Researcher: A helical glutamine stands out at this site, held by hydrogen bonds from a nanobody's aspartates. The target is a multi-ubiquitin domain-containing protein from Actinomycetes.

Target: MSNTISADQADSRAASAGKPQRSYEIAVNGELSEVQNERMTFDQVVAIAYPVPPGPDTVYTVTFRGAKGRHHEGELAAGESVIVKKKGTAFDVTPTGKS

Starting nanobody: QVQLQESGGGLVQAGGSLRLSCAASERTFSLYLMGWFRQGPGKEREFAAAIDLDIGLKYYADSVKGRFTISRDNDKNTVYLQMNSLKPDDTAVYYCAAKEGPYYLSLLSADGYYYWGQGTQVTVSS

Folding the sequences together gives this model.
């Protein structure tokens, strides 16, 4: 069973000399991750939480808080994205039934 | 159209190291995920490692975690797989793979990857 995959923290030391270093600290299901782009897609957030899906037809509910923009909290739907802050943006990912 | 070119395969004794490289033929903003699959003799192609090129997160199959390290060169659209503490069971053709767009929920499945290299043979002798 190929059951265990873990997300490692991003290492930004390879950035080129001409580019600013970007680093954003987010929480996903209470665990901190460092990412290199402020735009977080539904798929990326889910992959952090469940790199191995509980089942082949798993559907996820993703909620967020502390985001940038007009809506600082809410539900992140499939195909959507959220702009995160340098710190303090948090996501909760819950597996649900088939959609 | 993106073409992927692997290099760095070869024959190595158990316990040794190899570093694989995969270069994308063109810079493309749409590549989100690059990684490595491997296929041993008589086996199905299986996931080894991947890196999300957008946010920098890395993913490893349990069988290689702690021994393999995926990394990238931000300037060249190139990813690397450093393989340490190699075992005979690591013998396989290693394929570089890449995916456009934001959907990579099936990052373990070869069916989720759109672009593939031709493969590079890694043979680990005891």
């Amino acid at each position: 069973m190929s059951n265990t995959i873990s997300a490692d923290q991003a290492d930004s030391r390879a950035a080129s000399a001409g580019k600013p270093q970007r680093s954003y600290e987010i929480a996903v299901n209470g665990e901190l991750s460092e990412v290199q782009n402020e735009r977080m897609t539904f798929d990326q957030v889910v992959a952090i939480a469940y790199p191995v899906p509980p089942g082949p037809d798993t559907v996820y509910t993703v909620t967020f808080r502390g985001a940038k923009g007009r809506h600082h909290e809410g539900e992140l739907a499939a195909g959507e994205s959220v702009i995160v802050k340098k710190k303090g943006t948090a996501f909760d990912v819950t597996p649900t039934g088939k959609s | 159209q993106v073409q992927l070119q692997e290099s760095g395969g070869g024959l190595v004794q158990a316990g040794g190291s190899l570093r694989l490289s995969c270069a994308a033929s063109e810079r493309t903003f749409s590549l989100y995920l690059m990684g490595w699959f491997r296929q041993g003799p008589g086996k199905e192609r299986e996931f080894a490692a991947a890196i999300d090129l957008d946010i920098g997160l890395k993913y490893y199959a349990d069988s290689v975690k702690g021994r393999f390290t995926i990394s990238r060169d931000n300037d060249k659209n190139t990813v690397y797989l450093q393989m340490n503490s190699l075992k005979p069971d690591d013998t396989a053709v290693y394929y570089c793979a890449a995916k456009e767009g934001p959907y990579y929920l099936s990052l373990l499945s070869a069916d989720g990857y759109y672009y593939w290299g031709q493969g590079t043979q890694v043979t680990v002798s005891s």

How do they meet?

Modeller: Every structure and change in binding here is computed, not measured. Numbering is sequential along each chain, not an antibody scheme. The glutamine is target Q44, bonded to binder D52 and D54 in CDR2. Binder I55 pairs its backbone with target Q36, while CDR3 lies against the helix and target V52. This design is our initial template.

Researcher: Does Y59F+Y103F strengthen binding?

Modeller: No, predicted binding gets far weaker. Binder Y59 in CDR2 rests on target I5, A7, A47 and P51, and Y103 in CDR3 on target D43. Each replacement removes only a hydroxyl, yet the variant finds no reliable pose. Either hydroxyl may matter. The template stays.

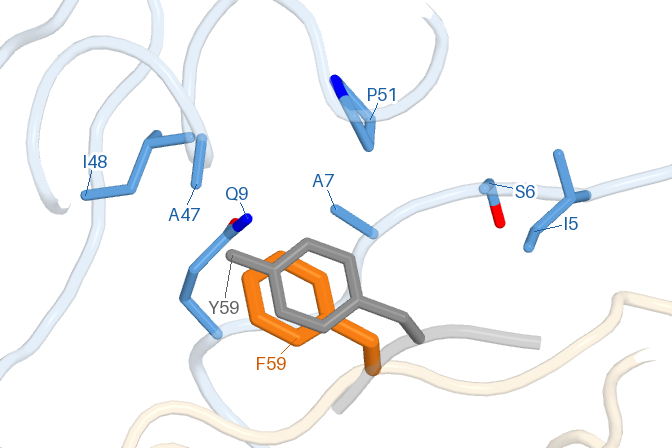
Y59F near target I5, A7, A47 and P51, with the old side chain gray, the new orange and target residues blue. Each close-up shows one of several predicted models, with close polar atoms joined by dashes; the discussion ignores those that don't recur across predictions.

Researcher: Tighter or looser after G56E+Y103H+L107W?

Modeller: Much looser, by prediction, and the docking becomes uncertain. Binder G56 grazes target A10 and Q36, and L107 grazes target I5, A47 and P51. Larger side chains may crowd these spots, but histidine also replaces the tyrosine against target D43, so the cause is unresolved.

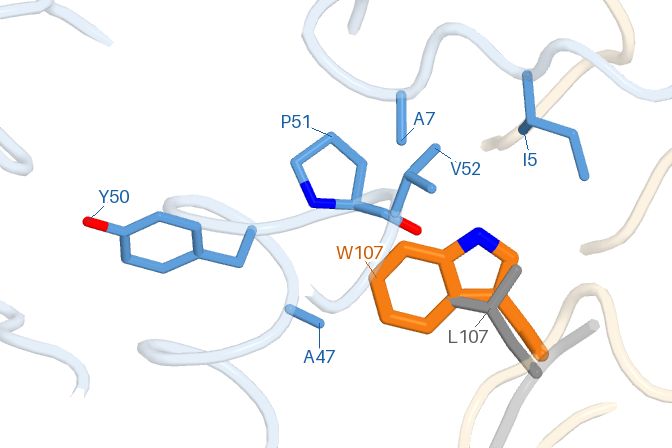
L107W near target I5, A47, P51 and V52.

Researcher: Could P102A+Y103D+Y113D boost affinity?

Modeller: No, it likely reduces it sharply, leaving no dependable pose. Binder P102 skims target D43, Y103 lies against it, and Y113 has no lasting contact. An aspartate at 103 could repel that acidic residue, though this round doesn't isolate the effect.

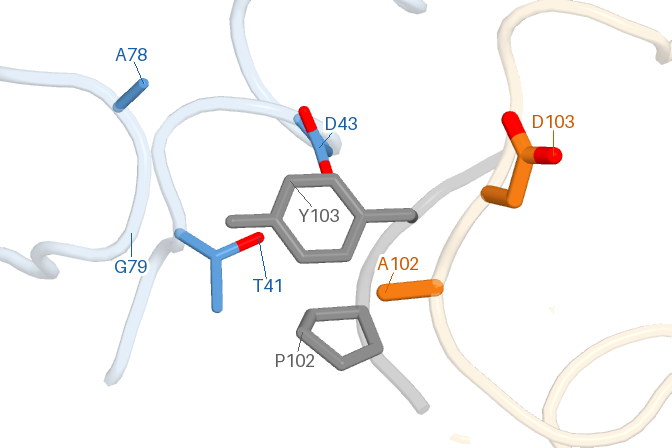
Y103D and P102A near target T41 and D43.

Researcher: Consider L105V+L107E. Does it raise, lower or preserve binding?

Modeller: It lowers predicted binding greatly, and no convincing complex forms. Valine shortens binder L105, which leans on target V46. Glutamate brings charge to where L107 brushes nonpolar target I5, A47 and P51, plausibly a costly place to shed water. We keep the starting design.

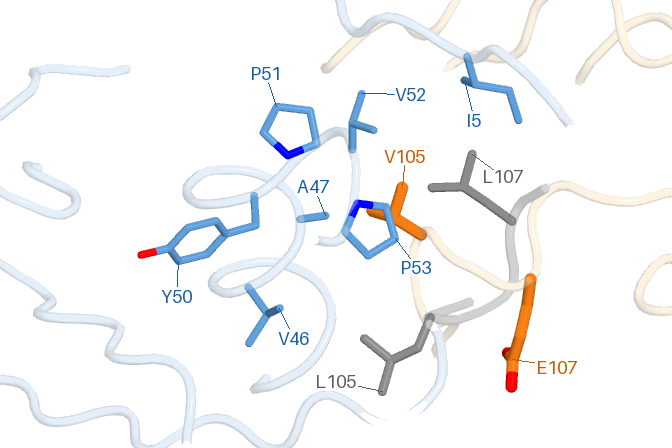
L105V and L107E near target V46, A47 and P51.

Researcher: Is L57V+P102Y+Y104G worse than the template?

Modeller: No, it is predicted to be far better, and becomes the template. The pose shifts. In CDR2, V57 keeps the leucine's contact with target I48 and trades target V35 for A7. In CDR3, Y102 settles on target D43 and A47, where proline only skimmed D43. G104 gives up target Q44 and A47 and just brushes P53, while binder L107 gains a backbone hydrogen bond with target P51. Removing one ring may make room for the other, but the replacements share the credit.

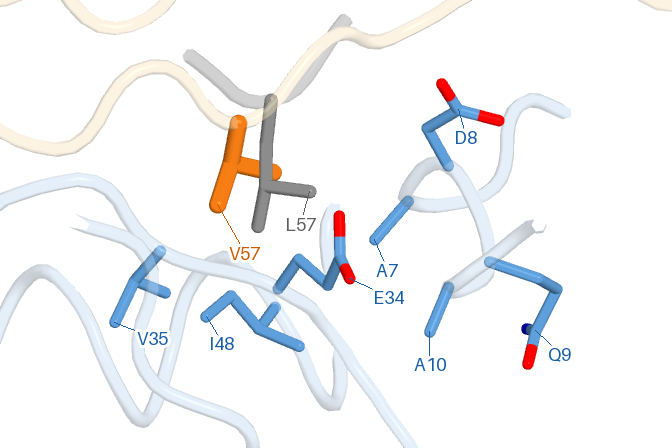
L57V near target A7, V35 and I48.

Researcher: Rate Y32F+L108P as positive, negative or null for affinity.

Modeller: Null, most likely, so the template stands. In CDR1, position 32 loses its faint contact with target D43, Q44 and A47. At the nonpolar edge of the site, proline covers target I5 and V52 as binder L108 does.

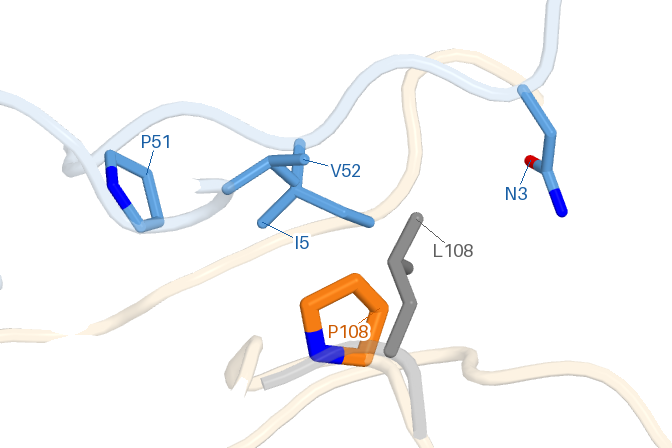
L108P near target I5 and V52.

Researcher: Does Y32F+L105Y strengthen binding?

Modeller: Yes, modelled binding strengthens, and this becomes the template. Binder F32 now sits firmly on target D43, Q44 and A47, while position 105 only grazes target P51 and P53, before and after. Binder D52 regains its hydrogen bond to target Q44, and Y102 adds bonds to target D43 and Y60. The helix seems better seated, but Y32F brought no gain with L108P, so the benefit may depend on its partner.

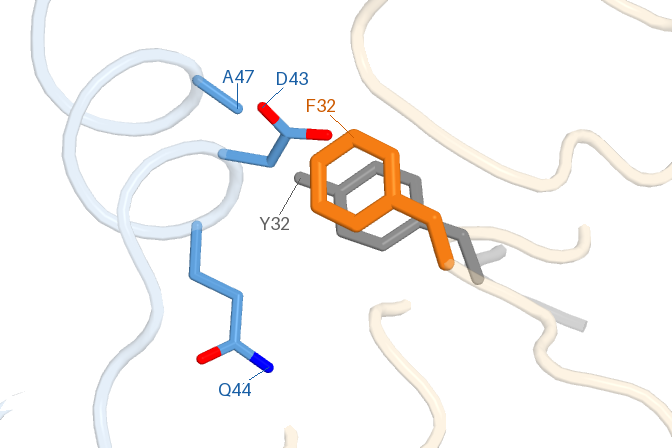
Y32F near target D43, Q44 and A47.

Researcher: Tighter or looser after Y103G+L108P+Y114D?

Modeller: Looser, the prediction says. Binder positions 103 and 114 have no stable contact either way, and P108 keeps target I5 and V52 but drops N3. Although binder Y102 gains target Q44, F32 lifts off the helix. That indirect loss may be the cost, and the template stays.

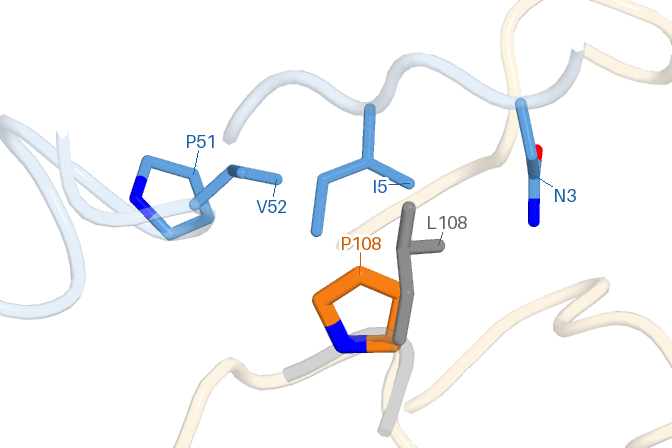
L108P near target N3, I5 and V52.

Researcher: Could D52T+K58A+Y59L boost affinity?

Modeller: No, it likely reduces it severely, with no trustworthy pose. In the template, binder D52 hydrogen-bonds to target Q44, and K58 pairs its backbone with target D8. Binder Y59 covers target A7, A47 and P51 and bonds to the backbone of I48. Leucine lacks the hydroxyl for that bond, and threonine may not reach the glutamine; either could contribute.

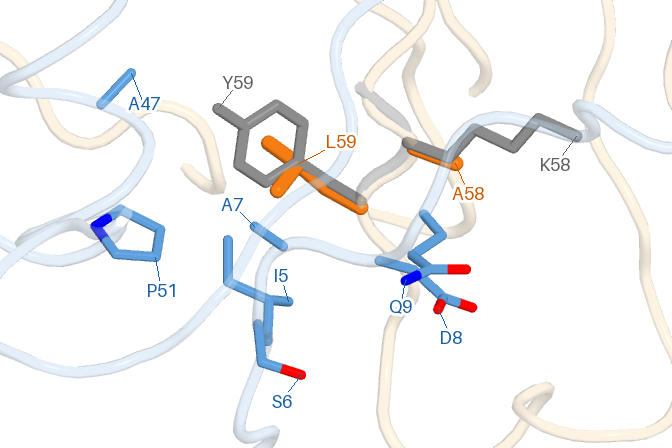
Y59L and K58A, laid onto the earlier pose, near target A7, D8, A47 and P51.

Researcher: Consider K58I+Y102P. Does it raise, lower or preserve binding?

Modeller: It lowers predicted binding, and the pose shifts. Binder Y102 spans target D43, V46, A47 and Y60, hydrogen-bonding to D43, Y60 and the Y50 backbone. Proline, with neither hydroxyl nor backbone NH, merely skims D43. Binder I58 loses target D8, and binder F32 and D54 lose packing too. The missing tyrosine is the likelier cause, though not isolated.

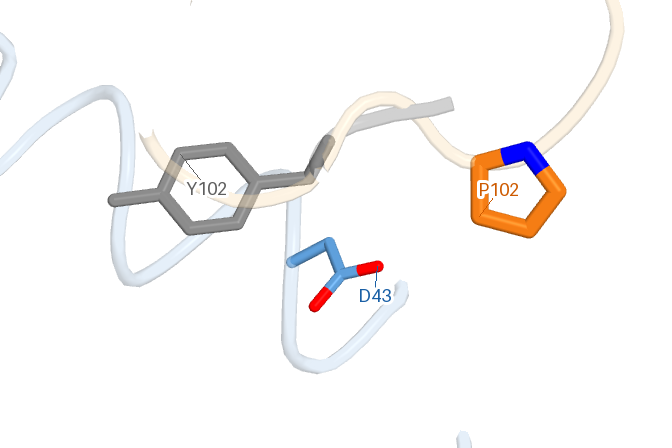
Y102P near target D43, with the old binder laid onto the new pose.

Researcher: Is Y103G+S106G worse than the template?

Modeller: No, it is computed to be better, and we carry it forward. Binder position 103 stays out of steady contact. G106 gives up the serine's contact with target V52 and brushes P51 and P53, while binder L107 gains packing on target A47. Glycines may let CDR3 bend closer. Y103G also appeared in a weaker variant, so it cannot simply take the credit.

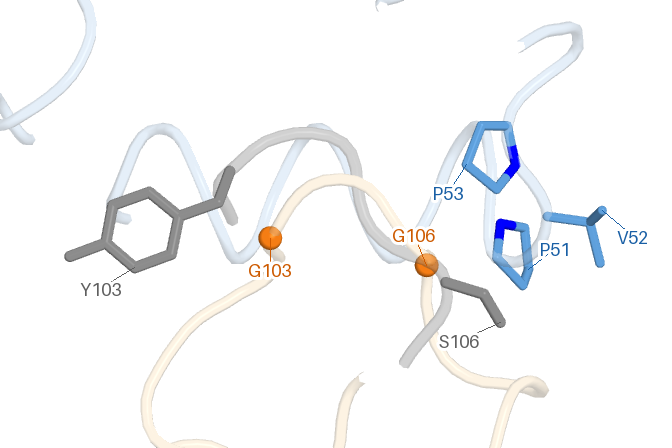
S106G and Y103G near target P51, V52 and P53.

Researcher: Rate L107V+D111E as positive, negative or null.

Modeller: Negative, most likely. Binder V107 keeps its packing and backbone bond with target P51 but no longer reaches A47. Position 111 stays off the interface. Binder L108 gains target P51, while Y102 loses its backbone bond to target D43. The grip on the helix seems to slacken, and the template stays.

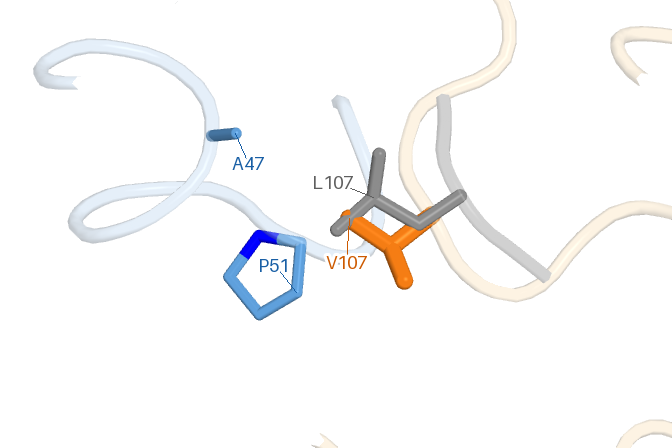
L107V near target A47 and P51.

Researcher: Does G101R+L107V+L108P strengthen binding?

Modeller: No, predicted binding stays about the same. Binder R101 only grazes target D43, like the glycine, with no salt bridge, and P108 keeps target V52. Binder V107 again holds target P51 and loses A47, so that loss alone may not explain the previous round.

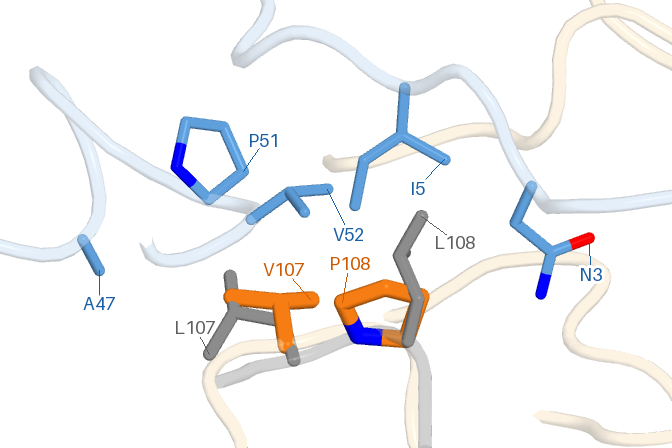
L107V and L108P near target A47, P51 and V52, with the old binder laid onto the new pose.

Researcher: Tighter or looser after F29S+L108P?

Modeller: Neither, really, in the model. Position 29 in CDR1 makes no lasting contact with either side chain. Binder P108 adds target I5 to V52, and binder D52 gains packing on target Q44, without evident benefit. The template is unchanged.

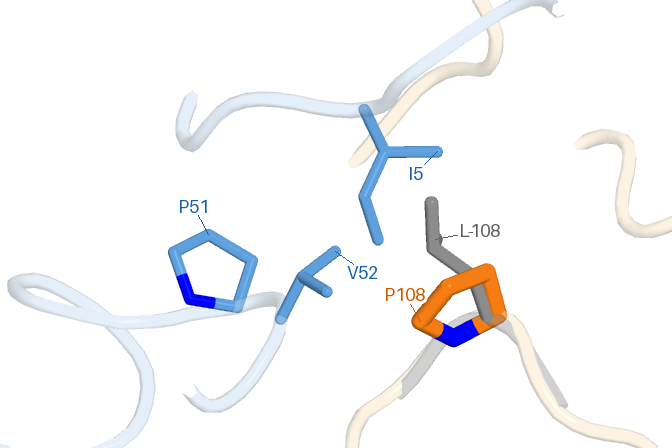
L108P near target I5, P51 and V52, with the old binder laid onto the new pose.

Researcher: Could K58T+L108P boost affinity?

Modeller: No, binding likely stays level. Binder K58 has no steady partner in this template, and threonine only brushes target Q9 and A10. Binder P108 again covers target I5 and V52. Both positions appear peripheral, and neither replacement is kept.

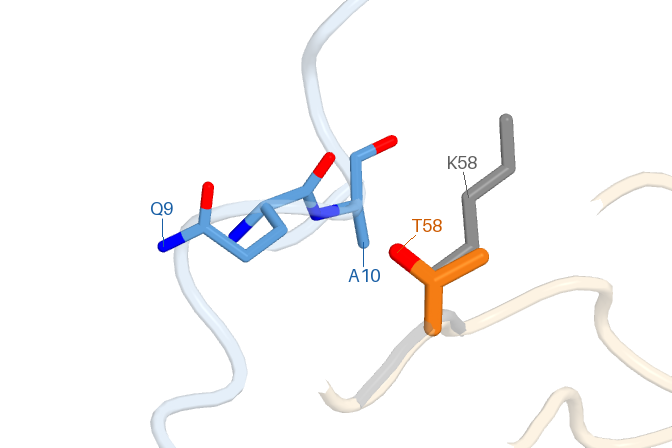
K58T near target Q9 and A10, with the old binder laid onto the new pose.

Researcher: Consider E100R+L108P. Does it raise, lower or preserve binding?

Modeller: It lowers expected binding. Binder position 100 has no stable target contact with either charge, and P108 adds target I5 as before. However, binder F32 slips off target D43 and A47, and D54 stops packing on target N37. Since L108P is tolerated in other rounds, the charge reversal may disturb the loops indirectly.

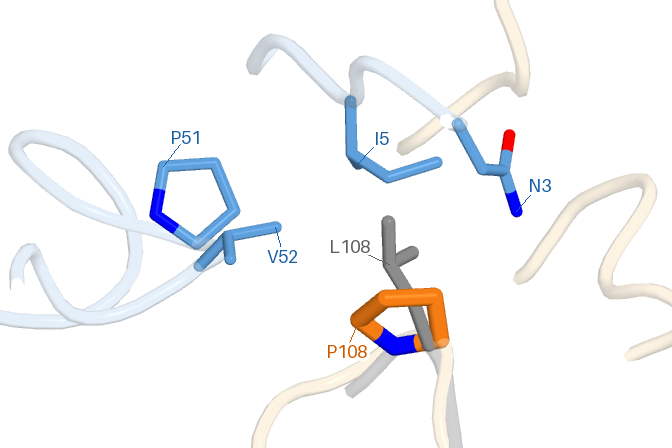
L108P near target I5 and V52, with the old binder laid onto the new pose.

Researcher: Which design comes out best?

Modeller: The one carrying Y32F+L57V+P102Y+Y103G+Y104G+L105Y+S106G. It is predicted to bind far better than the start, with a confidently modelled interface.

Final nanobody: QVQLQESGGGLVQAGGSLRLSCAASERTFSLFLMGWFRQGPGKEREFAAAIDLDIGVKYYADSVKGRFTISRDNDKNTVYLQMNSLKPDDTAVYYCAAKEGYGGYGLLSADGYYYWGQGTQVTVSS

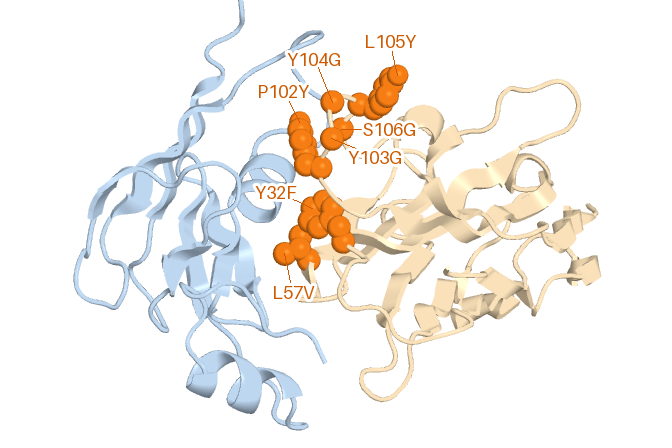
The final complex, target pale blue and binder pale orange, with side chains that differ from the start as orange spheres.

Researcher: What does this target want from a binder?

Modeller: The predictions favor aromatic rings along its helix: binder F32 on target D43, Q44 and A47, binder Y59 on target A47 and P51, and binder Y102, whose hydroxyl and backbone also supply hydrogen bonds. They favor polar partners for target Q44, N37 and Q36, provided by binder D52, D54 and R72.

Nonpolar side chains suit the rest: binder I55 on target V35 and M40, V57 on target I48, L107 on target P51 and L108 on target V52. Glycines at binder 103, 104 and 106 may help CDR3 fit. The predictions, all from combined replacements, argue against losing Y59 or Y102, putting charge or great bulk at 107, or reversing the charge at 100.